Biochemist: The target is a lysozyme inhibitor LprI N-terminal domain-containing protein from the Rhizobium/Agrobacterium group.

Target sequence: MTSKLAAILLSGTLATTLLAPNLATPAAAASFDCERTDLAPDEKVICDTRVLNDADVKMVTTFDILTSLLAMGNRDKLREEQSAWLKKRQACGGDAACLTGAYEERMKQLNEAYEGLSRPL

Starting nanobody, numbered sequentially: DVQLVESGGGVVQPGGSLRLSCVASGYTSIAFEVGWYRQAPGKEREKVAHINIFGRTDYADSAKGRFTISRDESKNTVYLQMNSLRPEDTAAYYCRALYGRDLTEYWGQGTLVTVSS

Predicted starting complex, target first:
């Protein structure tokens, strides 16, 4: 009965894995799957940082709603802007302050696109 | 499915204050917009205030300067702080939220506010 390994794991990981984690949550980032084993540096930080995880969910929710509201040409433009923004986010690497600024910038861009729709027409 | 539950209504004297809460449950998405509406007996329901996913607020003229809408995203809760209450603020107050890609509308059951001596 000797498994020192298990005891170590129990104090940290069992609680974590089982209940922890993040677990019930989801891989909660909405723009990508936090359960992947090949996460990029930015993705790891977003998955591990509640505020950034929440920012990603908010951004994707907003983007999805706007793509439902826009006509085809404006929708295509919004998708191109999303792809360009994603490259900026990836360039932050694991820098949490850079990532925070990237999400703030994207939400401003999405707000501007929404304000362009502010008319019912 | 989303459920909205209002609380914080009650009876208050003119000039008093109340804070209404609207707690959302049953879904983890963020509402695109949450607003407060009210309906006095014999009157049509009217907008009081709303806040959207960008944080932009908007107020009916009757609420400006006296009421403040705010959001605590960590609690899925939207508040209406009502100050300088008047008898004409007496109404049932309803929370309304828009969720999902179709902007599906959800309403709470309402909370009663009575402003009287």
């Amino acid at each position: 009965m000797t498994s020192k390994l298990a005891a170590i794991l129990l104090s940290g990981t069992l609680a974590t894995t089982l209940l922890a984690p993040n677990l019930a949550t989801p891989a909660a980032a909405a723009s990508f799957d936090c359960e992947r084993t090949d996460l990029a540096p930015d993705e790891k930080v977003i998955c591990d940082t509640r505020v950034l995880n929440d920012a990603d969910v908010k951004m994707v929710t907003t983007f999805d709603i706007l793509t439902s509201l826009l006509a085809m040409g404006n929708r295509d433009k919004l998708r191109e802007e999303q792809s360009a923004w994603l490259k900026k986010r990836q360039a932050c690497g694991g820098d949490a302050a850079c990532l925070t600024g990237a999400y703030e910038e994207r939400m401003k861009q999405l707000n501007e696109a929404y304000e362009g729709l502010s008319r019912p027409l | 499915d989303v459920q909205l539950v209002e609380s914080g209504g009650g009876v208050v004297q003119p000039g008093g204050s109340l804070r209404l809460s609207c707690v959302a449950s049953g879904y983890t998405s963020i509402a695109f917009e949450v607003g407060w509406y009210r309906q006095a007996p014999g009157k049509e329901r009217e907008k009081v205030a709303h806040i959207n996913i960008f944080g932009r607020t908007d107020y009916a003229d009757s609420a400006k300067g006296r009421f403040t809408i705010s959001r605590d995203e960590s609690k899925n809760t939207v508040y209406l702080q009502m100050n300088s209450l008047r008898p004409e603020d007496t109404a049932a107050y309803y929370c309304r939220a828009l969720y999902g890609r179709d902007l599906t509308e959800y309403w709470g059951q309402g909370t009663l506010v009575t402003v009287s001596s």

Structural biologist: Every structure and change in binding here is computed, with nothing measured at the bench.

Biochemist: What does I30V+E33S, in the binder's CDR1, do?

Structural biologist: It ranks about level with the starting design, which remains the parent sequence. Ile30 rests against the target's Lys58, while the shorter valine only grazes Val57, Lys58 and Thr61. Neither glutamate nor serine at 33 makes a lasting contact.

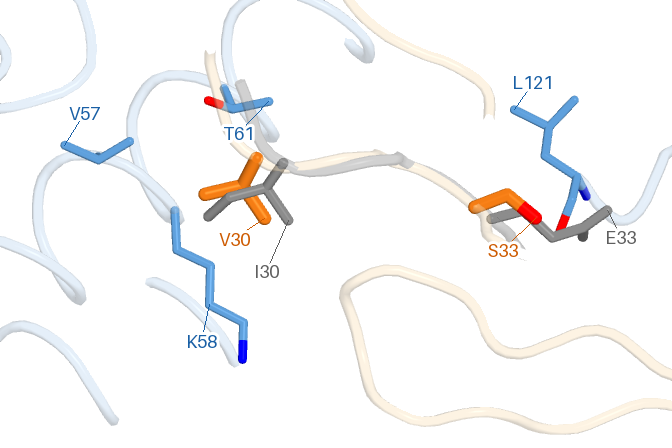
I30V+E33S is shown with target Val57, Lys58, Thr61 and Leu121, with old side chains gray, new ones orange and target residues blue. These views use one predicted model apiece and draw its polar contacts as dashes; some don't hold up in repeat predictions, and the text doesn't count them.

Biochemist: And R56K, in CDR2?

Structural biologist: That is predicted to bind more tightly and joins the parent sequence. Both arginine and lysine form a salt bridge with the target's Glu115. Lysine's compact charged tip may fit better, but the contacts alone don't explain the gain.

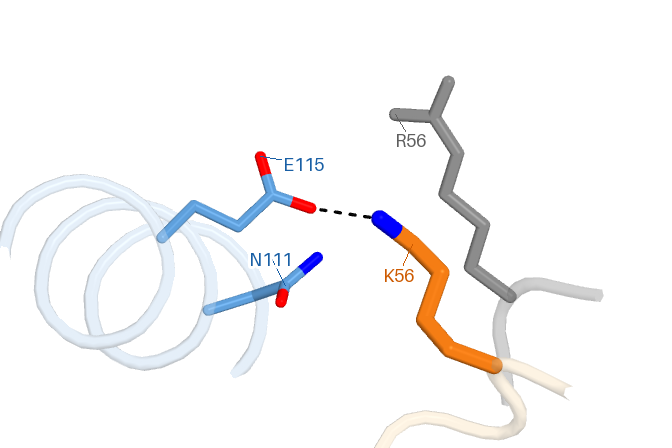
R56K is shown with target Asn111 and Glu115.

Biochemist: How does R101V fare in CDR3?

Structural biologist: The ranking hardly moves, so Arg101 stays. Arginine lies against the target's Asp64 and hydrogen-bonds to Ser68. Valine touches Asp64 and Ile65 and bonds to Ser68 through the backbone, while the binder's Ile53 gains contact with target Thr62. The positive charge seems dispensable.

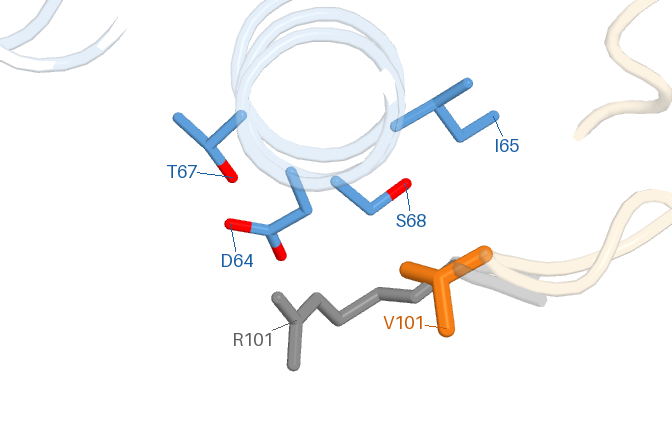
R101V is shown with target Asp64, Ile65, Thr67 and Ser68.

Biochemist: What about F54L, in CDR2?

Structural biologist: It ranks far lower and is dropped. Phe54 nestles among the target's helical residues Thr62, Met107, Leu110, Asn111 and Tyr114. With leucine, no reliable binding arrangement emerges. In this sequence, the smaller side chain may fill that largely hydrophobic site too poorly.

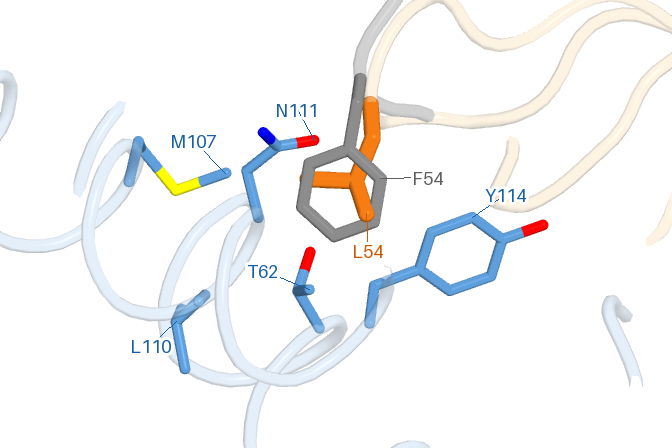
F54L is shown with target Thr62, Met107, Leu110, Asn111 and Tyr114.

Biochemist: The next round pairs CDR1 and CDR2 replacements, S29G+N52R.

Structural biologist: Predicted binding is much weaker, and neither is kept. Ser29 brushes the target's Thr61 and Asn52 its Tyr114, but the variant cannot be placed with confidence. Glycine might loosen the loop, or arginine might crowd the interface; I can't separate the two.

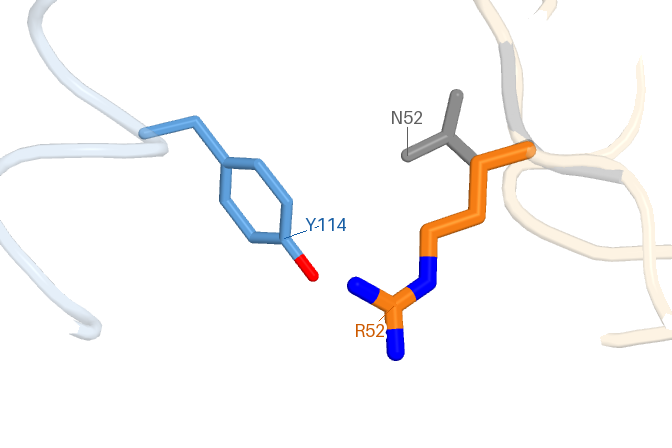
N52R, laid onto the earlier design's pose, is shown with target Tyr114.

Biochemist: What happens with S29L?

Structural biologist: It ranks lower, so serine stays. The light touch on the target's Thr61 disappears, and leucine finds no stable partner. Perhaps it adds hydrophobic surface with nowhere to bury it.

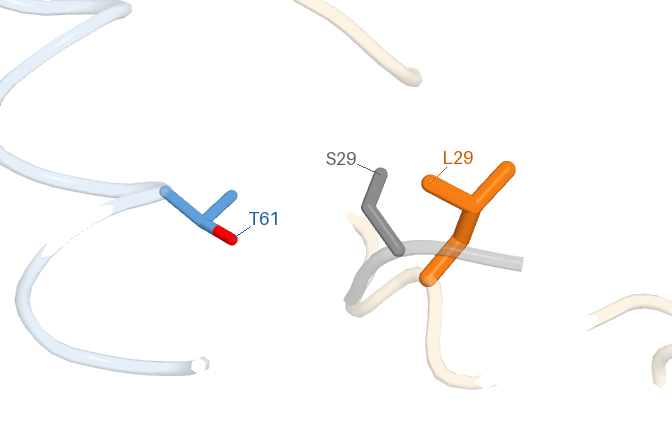
S29L is shown with target Thr61.

Biochemist: And next door, I30Q?

Structural biologist: This variant is predicted to bind much more weakly and is set aside. Ile30's contact with the target's Lys58 gives way to an uncertain complex. Lysine has a long hydrocarbon stem, which may suit a branched, nonpolar neighbour better than glutamine.

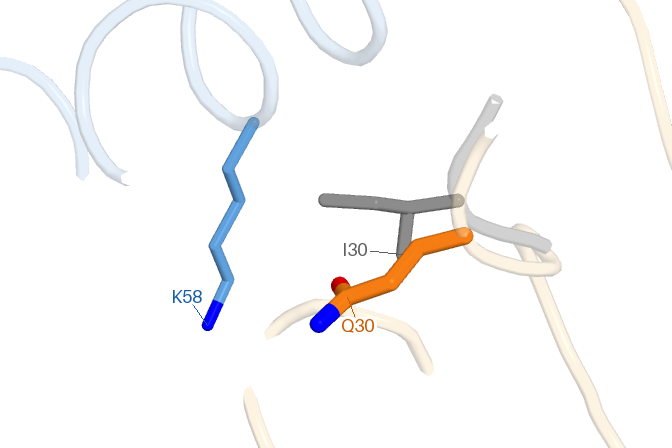
I30Q is shown with target Lys58.

Biochemist: How about Y27T+I53W, across CDR1 and CDR2?

Structural biologist: The pair ranks far lower, with no dependable placement, and is discarded. Tyr27 has no persistent target contact, whereas Ile53 leans on the target's Lys58. Tryptophan could be too bulky there, though losing Tyr27 could also disturb CDR1.

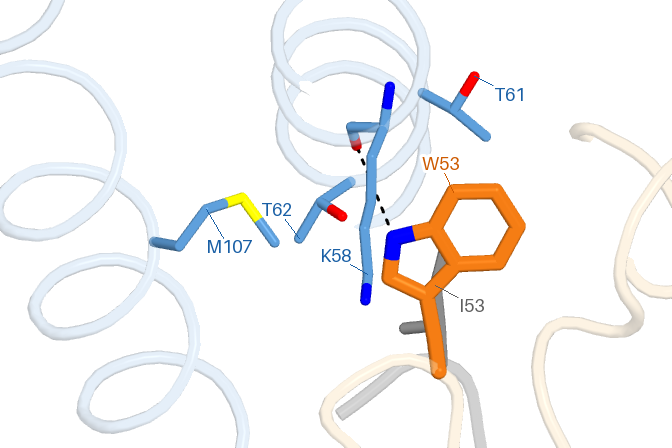
I53W is shown with target Lys58, Thr61, Thr62 and Met107.

Biochemist: What does I30V do by itself?

Structural biologist: Predicted binding is essentially unchanged, and the parent sequence stands. Valine keeps the contact with the target's Lys58, and the binder's Ile53 picks up target Thr62. Set beside glutamine, this suggests that nonpolar character matters more here than one methyl group.

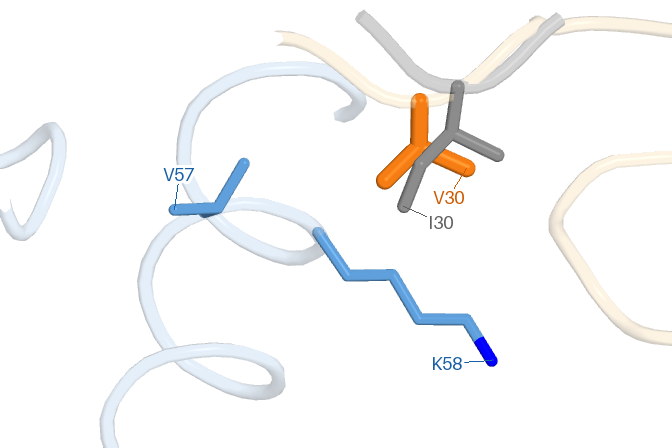
I30V is shown with target Val57 and Lys58.

Biochemist: And N52Y+L103Y, in CDR2 and CDR3?

Structural biologist: That ranks much lower, so both are left behind. Asn52 skims the target's Tyr114 and Leu103 sits against its Ile65, but the double tyrosine variant has no convincing fit. Either ring might be too large.

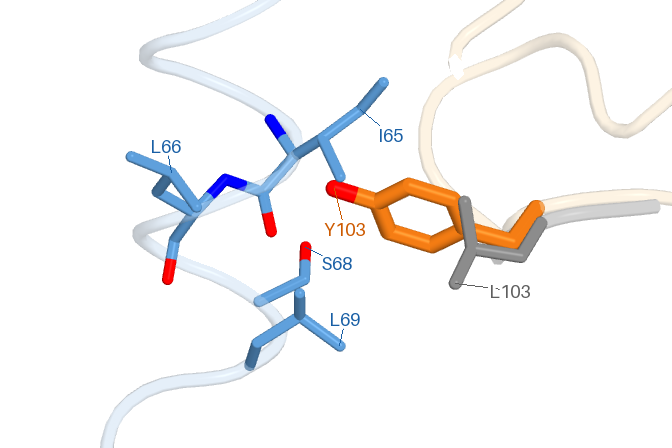
L103Y, laid onto the earlier design's pose, is shown with target Ile65, Leu66, Ser68 and Leu69.

Biochemist: What comes of F54Y?

Structural biologist: Much weaker binding is predicted, so Phe54 remains. No trustworthy complex forms, although tyrosine adds only a hydroxyl. Burying that polar group in phenylalanine's site, near the target's Met107 and Leu110, is probably costly.

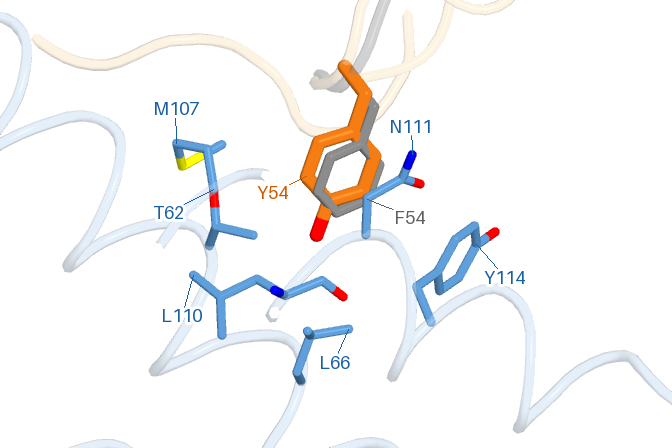
F54Y, laid onto the earlier design's pose, is shown with target Thr62, Leu66, Met107, Leu110, Asn111 and Tyr114.

Biochemist: And F32I, in CDR1?

Structural biologist: It ranks far lower and isn't retained. Phe32 spans the target's Ile65 and Tyr114, whereas the isoleucine variant has no well-defined position on the target. Hydrophobicity alone seems insufficient; the ring's reach and flat face may be needed.

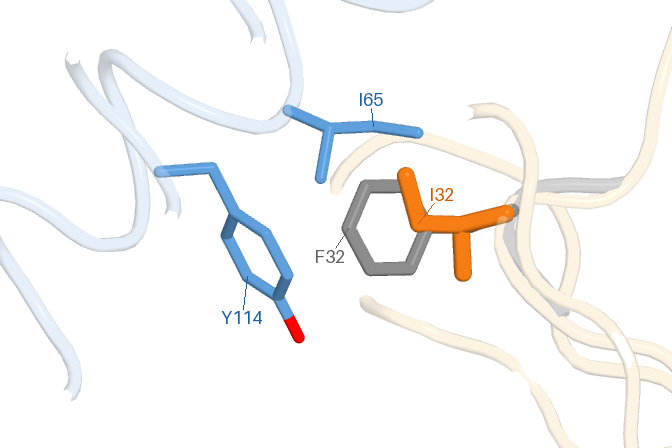
F32I, laid onto the earlier design's pose, is shown with target Ile65 and Tyr114.

Biochemist: What about E33L+F54L?

Structural biologist: It is predicted to bind far more tightly and becomes the parent sequence. Where Glu33 had no steady partner, Leu33 meets Leu121 in a target loop. The binder shifts, and Leu54 keeps phenylalanine's contacts with target Thr62, Met107, Leu110 and Asn111, trading Tyr114 for Lys58. The binder's Phe32 gains target Thr62 and Leu121, and its Asn52 now hydrogen-bonds to Asn111. Meanwhile, binder Ile30 lets go of Lys58, and Arg101 of Asp64.

Biochemist: How does that square with F54L alone?

Structural biologist: Leu54 evidently depends on its context. Leu33 may anchor a shifted arrangement that suits it. Without E33L alone, I can't say whether Leu54 helps or is merely tolerated.

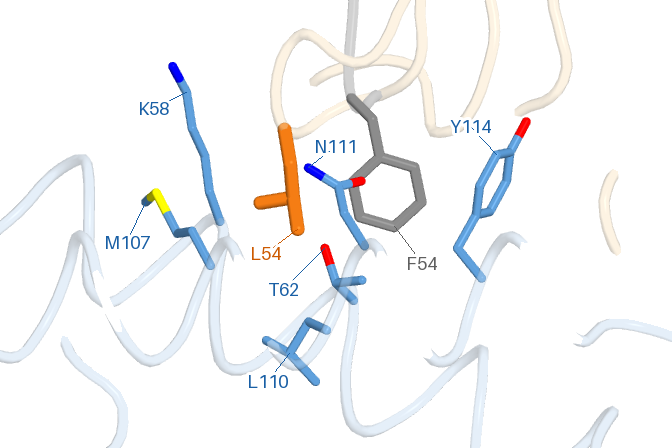
F54L is shown with target Lys58, Thr62, Met107, Leu110, Asn111 and Tyr114.

Biochemist: How does L33F compare?

Structural biologist: It ranks lower, so Leu33 stays. Phenylalanine still touches the target's Leu121. The binder's Phe32, Leu98 and Arg101 gain target Leu69, Leu121 and Asp64, respectively, but its Ile53 loses Lys58. The larger ring may tilt the binder, and the added contacts apparently don't compensate.

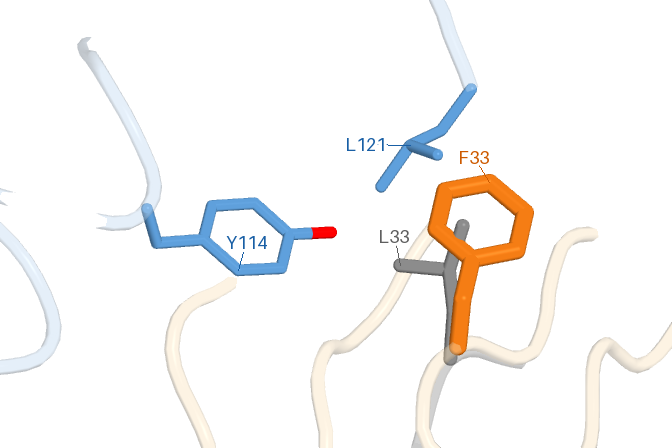
L33F is shown with target Tyr114 and Leu121.

Biochemist: And I53S, in CDR2?

Structural biologist: Binding is predicted to be far weaker, and isoleucine is kept. Ile53 now covers the target's Lys58, Thr61 and Thr62, while serine leaves the complex unresolved. It is probably too small and polar for that helical surface.

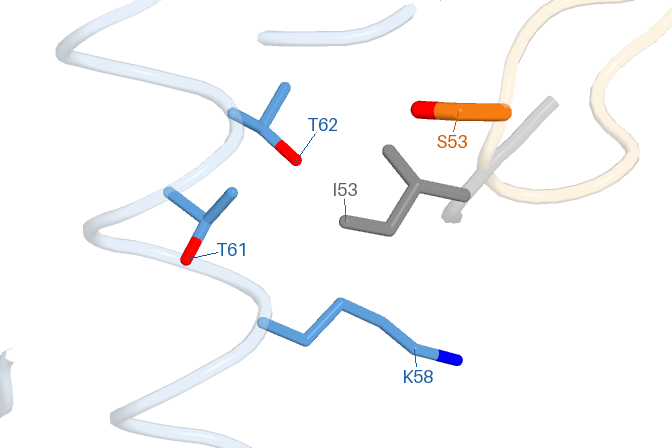
I53S is shown with target Lys58, Thr61 and Thr62.

Biochemist: What does N52M do?

Structural biologist: It ranks far lower and is not adopted. Methionine preserves the contact with the target's Tyr114 but loses asparagine's hydrogen bond to target Asn111, which plausibly accounts for the drop.

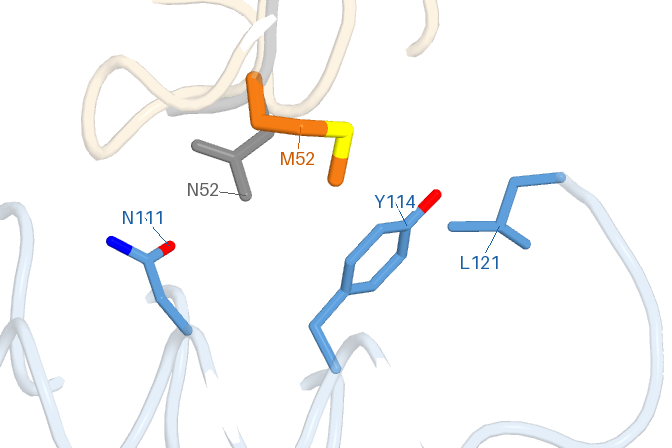
N52M is shown with target Asn111, Tyr114 and Leu121.

Biochemist: Which design comes out best overall?

Structural biologist: The one carrying E33L+F54L+R56K. It ranks far higher than the start, and its predicted interface is confident.

Final sequence: DVQLVESGGGVVQPGGSLRLSCVASGYTSIAFLVGWYRQAPGKEREKVAHINILGKTDYADSAKGRFTISRDESKNTVYLQMNSLRPEDTAAYYCRALYGRDLTEYWGQGTLVTVSS

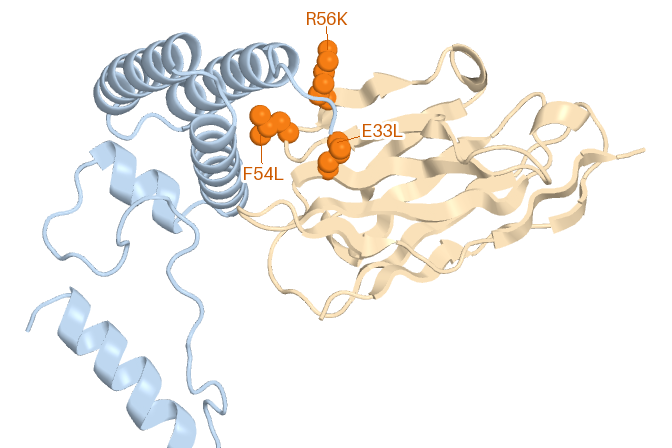
The whole final complex is shown with the target pale blue, the binder pale orange and side chains that differ from the start as orange spheres.

Biochemist: So what does this target want from a binder?

Structural biologist: The predictions favor a closely fitted hydrophobic core from CDR1 and CDR2. That means phenylalanine at 32 against the target's Thr62, Ile65, Tyr114 and Leu121, leucine at 33 against Leu121, and isoleucine at 53 along Lys58, Thr61 and Thr62. Position 54 needs a nonpolar side chain beside target Met107 and Leu110, with leucine favored only in the company of Leu33.

Around that core, they favor asparagine at 52 to bond with target Asn111 and lysine at 56 to pair with Glu115. The binder's Leu103 also covers target Ile65 and Leu69. Its framework Glu73 forms a salt bridge with target Lys58, while its Arg71 puts a like charge nearby; neither framework position is varied here.

The predictions argue against polar replacements at 30, 53 and 54, isoleucine at 32, a ring at 33, leucine at 29 and giving up the hydrogen bond at 52. Bulky residues at 52, 53 and 103 are also suspect, though they appear only in paired replacements.